Nanobody mutations at a mixed polar and nonpolar site on FilI

How can one binding surface suit both oily side chains, which favor burial, and charged groups, which favor water? This site on FilI, the methanogenesis regulatory histidine kinase of Methanothrix harundinacea, presents both, spread across loops, strands and helices.

Target sequence: RDRLLSASAAASYSLLVNYDIDQIIIDVLQLLGEAVEADRAYIFENQTVDGEVLMSQRYEWTKGEVEPQINNPVLQSLPYHPDSSTFYEIISRGRPYVGLVKDLPESERAYLAPQGIVSILIVPIFVEDRLWGFIGFDDCHRERFWSNGEISVLQVAAGSIGGAFIR

Starting nanobody: DVQLVESGGGLVQPGGSLRLSCAASGFTFSRYHMGWFRQAPGKEREFIGTINDSGGYTYYEVSEKGRFTISRDNSKNTLYLQMNSLRPEDTAVYYCAASMYWTDHYEYDYWGQGTLVTVSS

Here is the predicted structure of the unmutated complex.
Amino acid sequence: RDRLLSASAAASYSLLVNYDIDQIIIDVLQLLGEAVEADRAYIFENQTVDGEVLMSQRYEWTKGEVEPQINNPVLQSLPYHPDSSTFYEIISRGRPYVGLVKDLPESERAYLAPQGIVSILIVPIFVEDRLWGFIGFDDCHRERFWSNGEISVLQVAAGSIGGAFIR
Amino acid sequence: DVQLVESGGGLVQPGGSLRLSCAASGFTFSRYHMGWFRQAPGKEREFIGTINDSGGYTYYEVSEKGRFTISRDNSKNTLYLQMNSLRPEDTAVYYCAASMYWTDHYEYDYWGQGTLVTVSS
Repeated sequence: RDRLLSASAAASYSLLVNYDIDQIIIDVLQLLGEAVEADRAYIFENQTVDGEVLMSQRYEWTKGEVEPQINNPVLQSLPYHPDSSTFYEIISRGRPYVGLVKDLPESERAYLAPQGIVSILIVPIFVEDRLWGFIGFDDCHRERFWSNGEISVLQVAAGSIGGAFIR
Repeated sequence: DVQLVESGGGLVQPGGSLRLSCAASGFTFSRYHMGWFRQAPGKEREFIGTINDSGGYTYYEVSEKGRFTISRDNSKNTLYLQMNSLRPEDTAVYYCAASMYWTDHYEYDYWGQGTLVTVSS
């Protein structure tokens, strides 16, 4: 899709040339979120505490009147629960996590559905071959489909974001 | 037994139209997302598009605006593909497929046997 390819290229360039990482990441989320017609775009960062990997939401862009989740304390230091959830296993292997929330296992539906998410796409972010975190996109209104073309372009964009965090 | 049976294929002249049907049995059709694929001789299977279980959302990968339309009638357990303005390049075996999940958007649980569409000038 020409619109998404253009947005991904612009995002990658911005990440390469600018030094104010926090503002640039938010601008990138808006650019990508608008290009895929998402309602919410966000980045989670992983932390390891006492041998357990936890995820915390660090950045968010929302479209219009969609309820932001950036100040939701449930999304800070959240365990992946790898024994009862496949989410960590999928994304830690570099695979996108994608689908309709109603189709997902209960372990994931329990905290995705209260956020009003109908369709979700998660793309992992790797830094130096480690799962640093992920970028996510929500459709809160439609049972929308995420194409292979969209996912592939967003995987490249996730790599550019990971590169910016090295610096 | 789960069955998906495509019908409506045949020989058509360029510029013509065909409506393919996919009759489903052996599962709760209204709980499944459906897709259409095609495979031309000697080529890989190509994704055409998909429709969610309720029919409220469609996605098309290969159709040009207005050429192909996917629809479903859950009361008849039937999926449709309306193909207009057909070209010789549309010659292929057309398959329908069903999945309960859109978590792997090109991985479908059940597949039909296919119906041949030949567009001959």

Residues are numbered sequentially along each chain, without an antibody numbering scheme. All structures and effects on binding are computed rather than measured, reflecting a model's assessment of the interface. The starting nanobody is the first running best.

1. What happens with M100N, at a CDR3 methionine that only grazes target D103? Predicted affinity is essentially unchanged, so the starting design stays. The asparagine is just as peripheral. Elsewhere, binder Y59 gains a hydrogen bond to target S147 and binder T103 meets target G99, while binder Y57 leaves target R144. These shifts may offset one another.

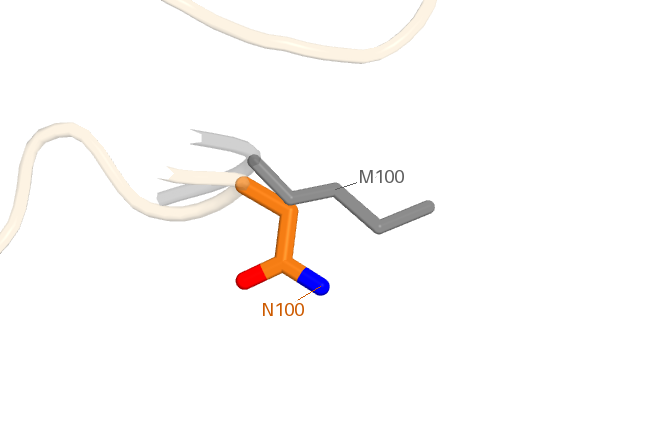
M100N, with the old side chain in gray and the new in orange; target residues, blue in the close-ups, are too distant to appear here. Here and below, any dashes link polar atoms that lie close in one sampled model; some don't hold up in repeat predictions, and the text doesn't count them.

2. How does M100K fare, replacing the same methionine at the fringe of target D103? Predicted affinity increases greatly, and this becomes the running best. Lysine also hardly reaches D103, so its own contacts do not explain the gain. Binder T103 now hydrogen-bonds to the backbone of target W146, and binder H105 rests against target I151, suggesting that CDR3 settles more favorably. That apparently outweighs binder D53 approaching the like-charged target D103, and binder Y57, Y101 and Y106 losing their packing with target R144, D103 and N148, respectively.

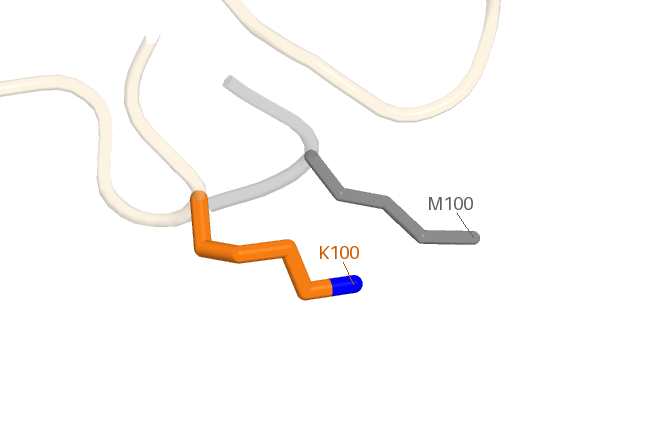
M100K, with no target residue near enough to be drawn.

3. Binder Y59, in CDR2, lies against target F145 and S147. What does Y59W do? It brings a large predicted loss, and tyrosine is kept. The nanobody can no longer be placed reliably, so new contacts are uncertain. Tryptophan is still aromatic, but its larger double ring may not fit this space.

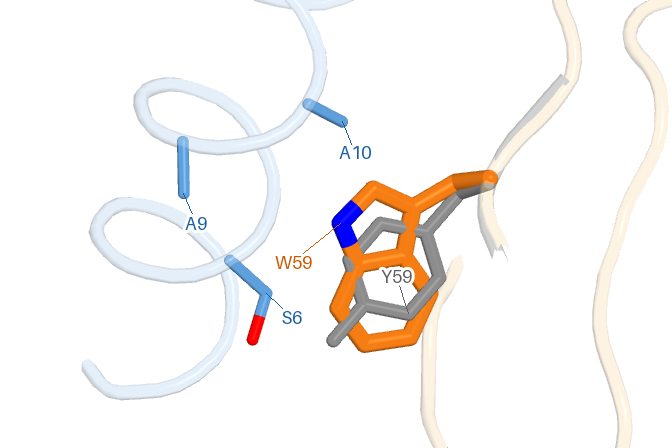
Y59W, with the earlier binder superimposed and target S6, A9 and A10 drawn.

4. In the running best, CDR3 residue Y106 leans on target V98 and hydrogen-bonds to the backbone of target P96 and V98. What follows from Y106Q? The variant is expected to be a much weaker binder and is set aside. Its modelled position is unreliable. Glutamine can form hydrogen bonds, but probably cannot reproduce tyrosine's combination of reach, rigidity and flat packing surface.

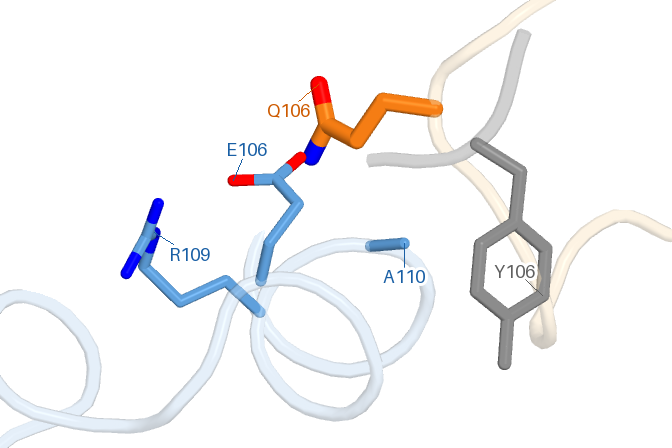
Y106Q, with the earlier binder superimposed and target E106, R109 and A110 drawn.

5. Binder Y59 touches target F145 and S147, while CDR3 residue H105 sits against target P96, N148 and I151 and hydrogen-bonds to N148. What comes of pairing Y59S with H105F? Predicted affinity decreases sharply, and neither mutation is retained. No dependable binding arrangement emerges. Serine gives up an aromatic ring and phenylalanine gives up side-chain hydrogen bonding, so either or both could be responsible.

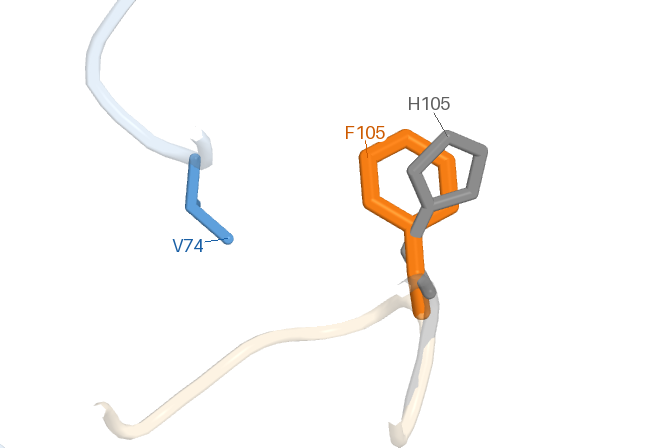
H105F, with the earlier binder superimposed and target V74 drawn.

6. CDR2 residue Y57 rests on target R142 and E143, and binder K100 skims target D103. How do Y57K and K100R perform together? The predicted loss is large, leaving the running best as it is. The modelled complex is too uncertain to supply contacts. Trading a ring for a positive charge beside target R142 could cost packing and add repulsion, but that effect cannot be separated from K100R.

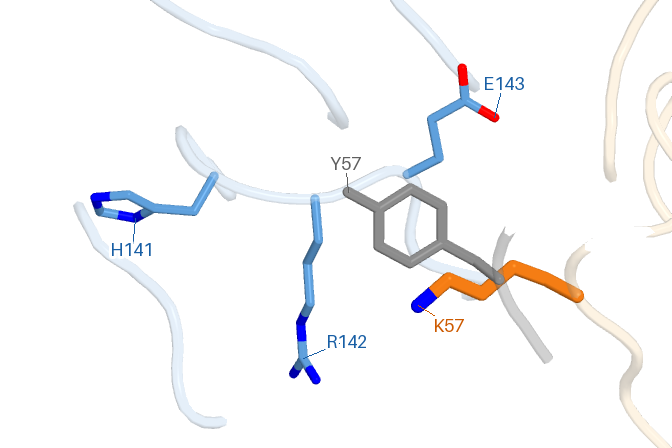
Y57K, shown with target H141, R142 and E143.

7. CDR2 residue N52 hydrogen-bonds to target E143, and binder H105 contacts target P96, N148 and I151, with a hydrogen bond to N148. What is the effect of N52S plus H105Y? This design is expected to be a stronger binder and becomes the running best. Binder S52 scarcely reaches target E143. Binder Y105 keeps all three packing partners and now hydrogen-bonds to target Q155 in place of N148. Tyrosine's longer reach plausibly suits this helical patch, although neither mutation can be credited alone.

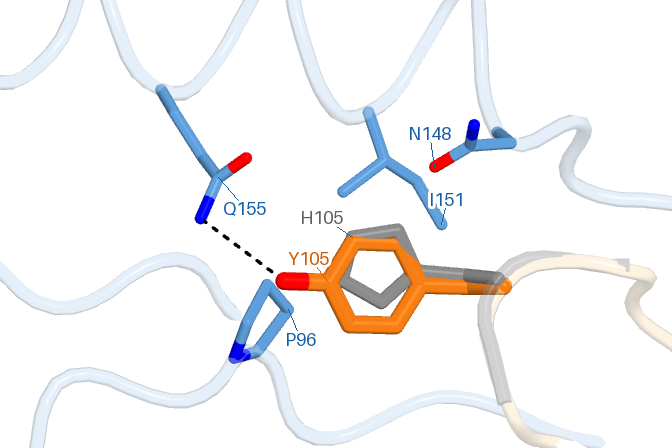
H105Y, shown with target P96, N148, I151 and Q155.

8. What about T50S, at a CDR2 threonine that sits against target F145? Predicted affinity stays about level, and the running best keeps threonine. Serine, one methyl group smaller, only brushes F145, and binder Y59 and D104 lose their packing with target S147. Threonine's methyl group therefore seems to matter little overall.

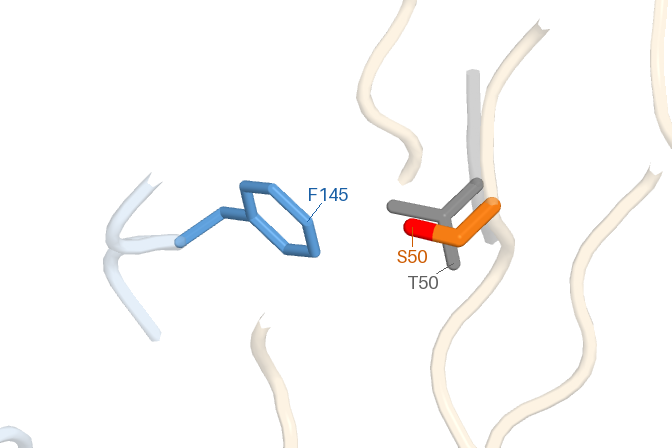
T50S, shown with target F145.

9. Binder S52 makes glancing contact with target E143, and binder Y59 lies against target F145 and S147. Where do S52N and Y59F together lead? They produce a steep predicted loss and are dropped. The binding geometry is left unresolved. Because earlier designs accommodate N52, suspicion falls on removing the hydroxyl of Y59. However, those designs have histidine at binder position 105, so the comparison does not isolate the cause.

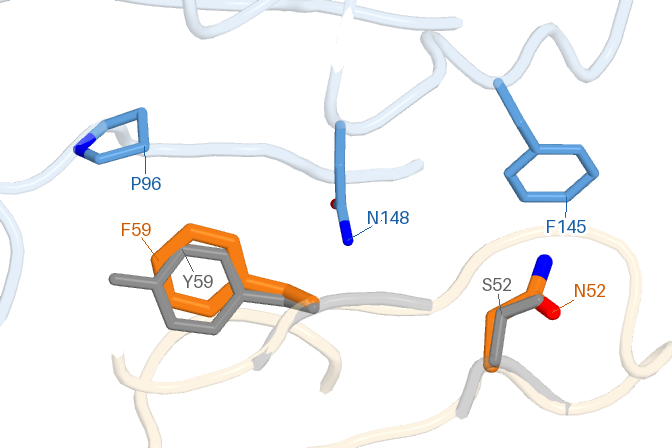
Y59F and S52N, with the earlier binder superimposed and target P96, F145 and N148 drawn.

10. Binder K100 has only marginal contact with target D103. What does K100H do to the design? There is no appreciable change in predicted affinity, so lysine stays. Histidine is similarly remote from D103, while binder W102 picks up contact with target R144. Since histidine is mostly uncharged near neutral pH, a full positive charge seems unnecessary here.

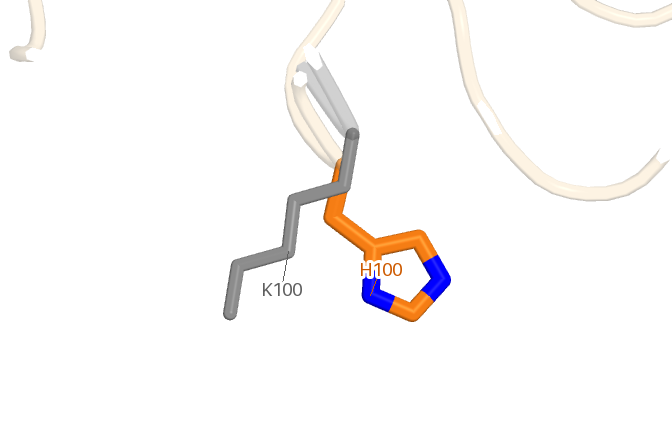
K100H, with no target residue near enough to be drawn.

11. How does the design respond to T50D, at the binder threonine adjoining target F145? Predicted affinity decreases greatly, and the mutation is discarded. No trustworthy placement is found. A likely reason is that aspartate's charged group would have to shed water beside a nonpolar ring that offers little in return.

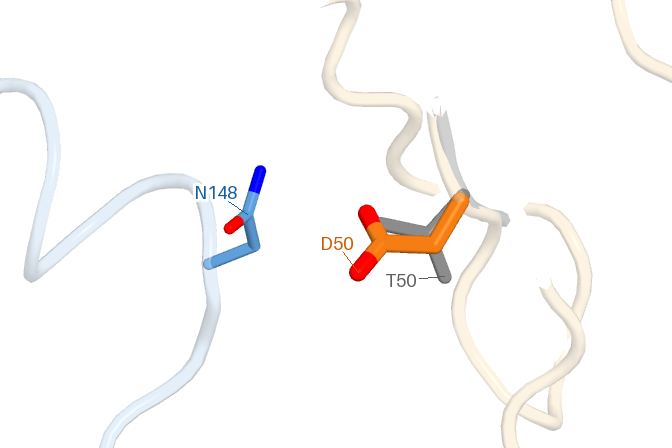
T50D, with the earlier binder superimposed and target N148 drawn.

12. What results from T50A, at that same contact with target F145? A slight predicted gain makes this the running best. Alanine maintains the packing with F145, and binder W102 adds packing against target E143. A small nonpolar side chain may be enough to meet the ring, without bringing along the hydroxyl of threonine or serine or the charge of aspartate.

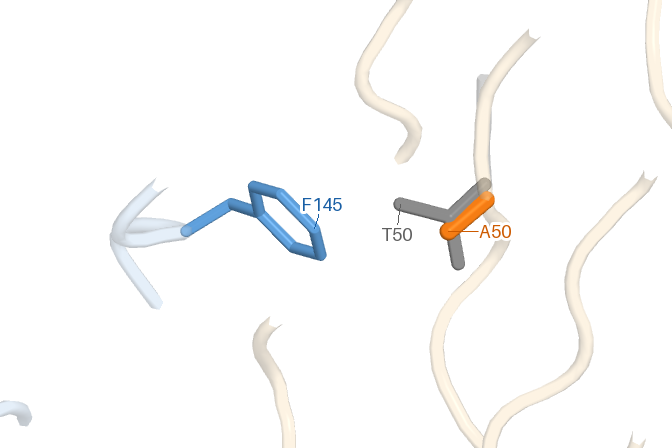
T50A, shown with target F145.

13. CDR3 residue T103 nestles against target V98 and hydrogen-bonds to the backbone of target W146. How does T103M compare? A far weaker binder is expected, so threonine remains. New contacts cannot be assigned with confidence. Methionine is longer and has no hydroxyl, so it may both crowd the site and forfeit the hydrogen bond.

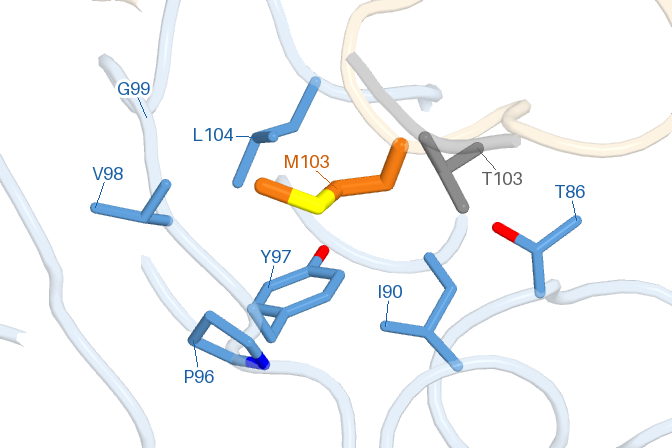
T103M, with the earlier binder superimposed and target residues including P96, Y97, V98 and G99 drawn.

14. CDR2 residue D53 forms a salt bridge with target K102 but lies near the acidic target D103 and E143, while binder T103 engages target V98 and the W146 backbone. What happens with D53Y and T103F together? The pair gives a large predicted loss and is not carried forward. The complex has no reliable arrangement. Trouble from a bulky residue at binder position 103 would agree with T103M, though removing the salt bridge could also contribute.

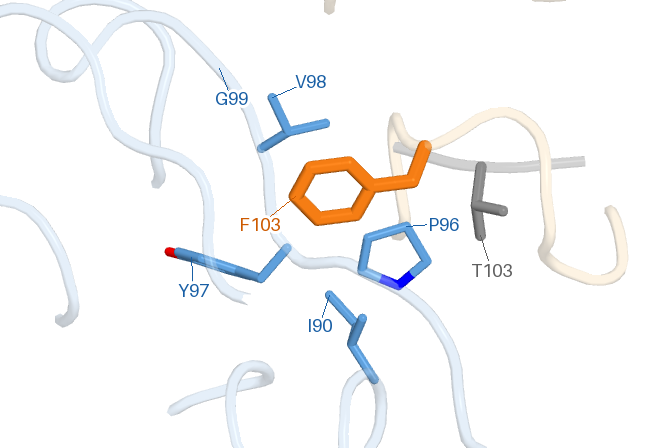
T103F, with the earlier binder superimposed and target I90, P96, Y97, V98 and G99 drawn.

The best design overall comes from trial 12 and carries T50A, N52S, M100K and H105Y. Its interface is modelled with confidence, and it is expected to be a much stronger binder than the starting nanobody.

Final sequence: DVQLVESGGGLVQPGGSLRLSCAASGFTFSRYHMGWFRQAPGKEREFIGAISDSGGYTYYEVSEKGRFTISRDNSKNTLYLQMNSLRPEDTAVYYCAASKYWTDYYEYDYWGQGTLVTVSS

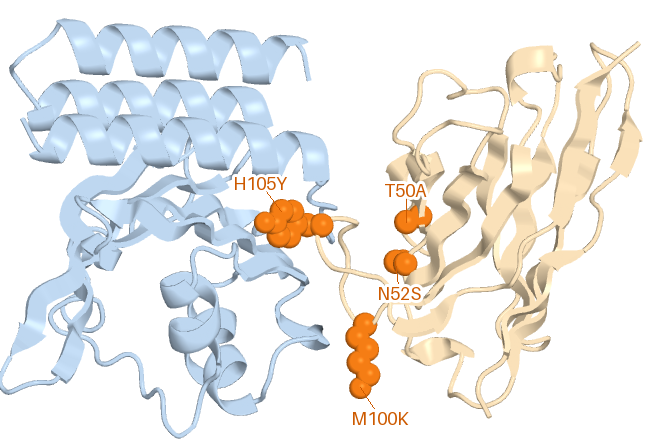
The final complex, with the target in pale blue, the binder in pale orange and the side chains that differ from the start as orange spheres.

What does this target want from a binder? The predictions favor an uncharged, largely aromatic surround for target F145, supplied by binder F47, A50, Y59 and W102. Binder position 50 suits a small neutral residue, with alanine slightly ahead, and position 59 does best as tyrosine. Among the nearby charged residues, binder H33 hydrogen-bonds to target D103, binder D53 pairs with target K102, and binder Y57 covers target R142 and E143, although no trial isolates their contributions.

In CDR3, the predictions favor residues that combine packing with a hydrogen bond: compact T103 at the target W146 backbone, Y106 at the target P96 and V98 backbone, and Y105, introduced together with S52, reaching target Q155. Binder D104 likewise packs and bonds to the target N148 backbone, but is untested. At binder position 100, lysine or histidine is favored despite little direct contact.

The predictions argue against aspartate at binder position 50, tryptophan at 59, bulky side chains at 103 and glutamine at 106. Paired mutations suggest, less firmly, avoiding the loss of either the ring or the hydroxyl of binder Y59.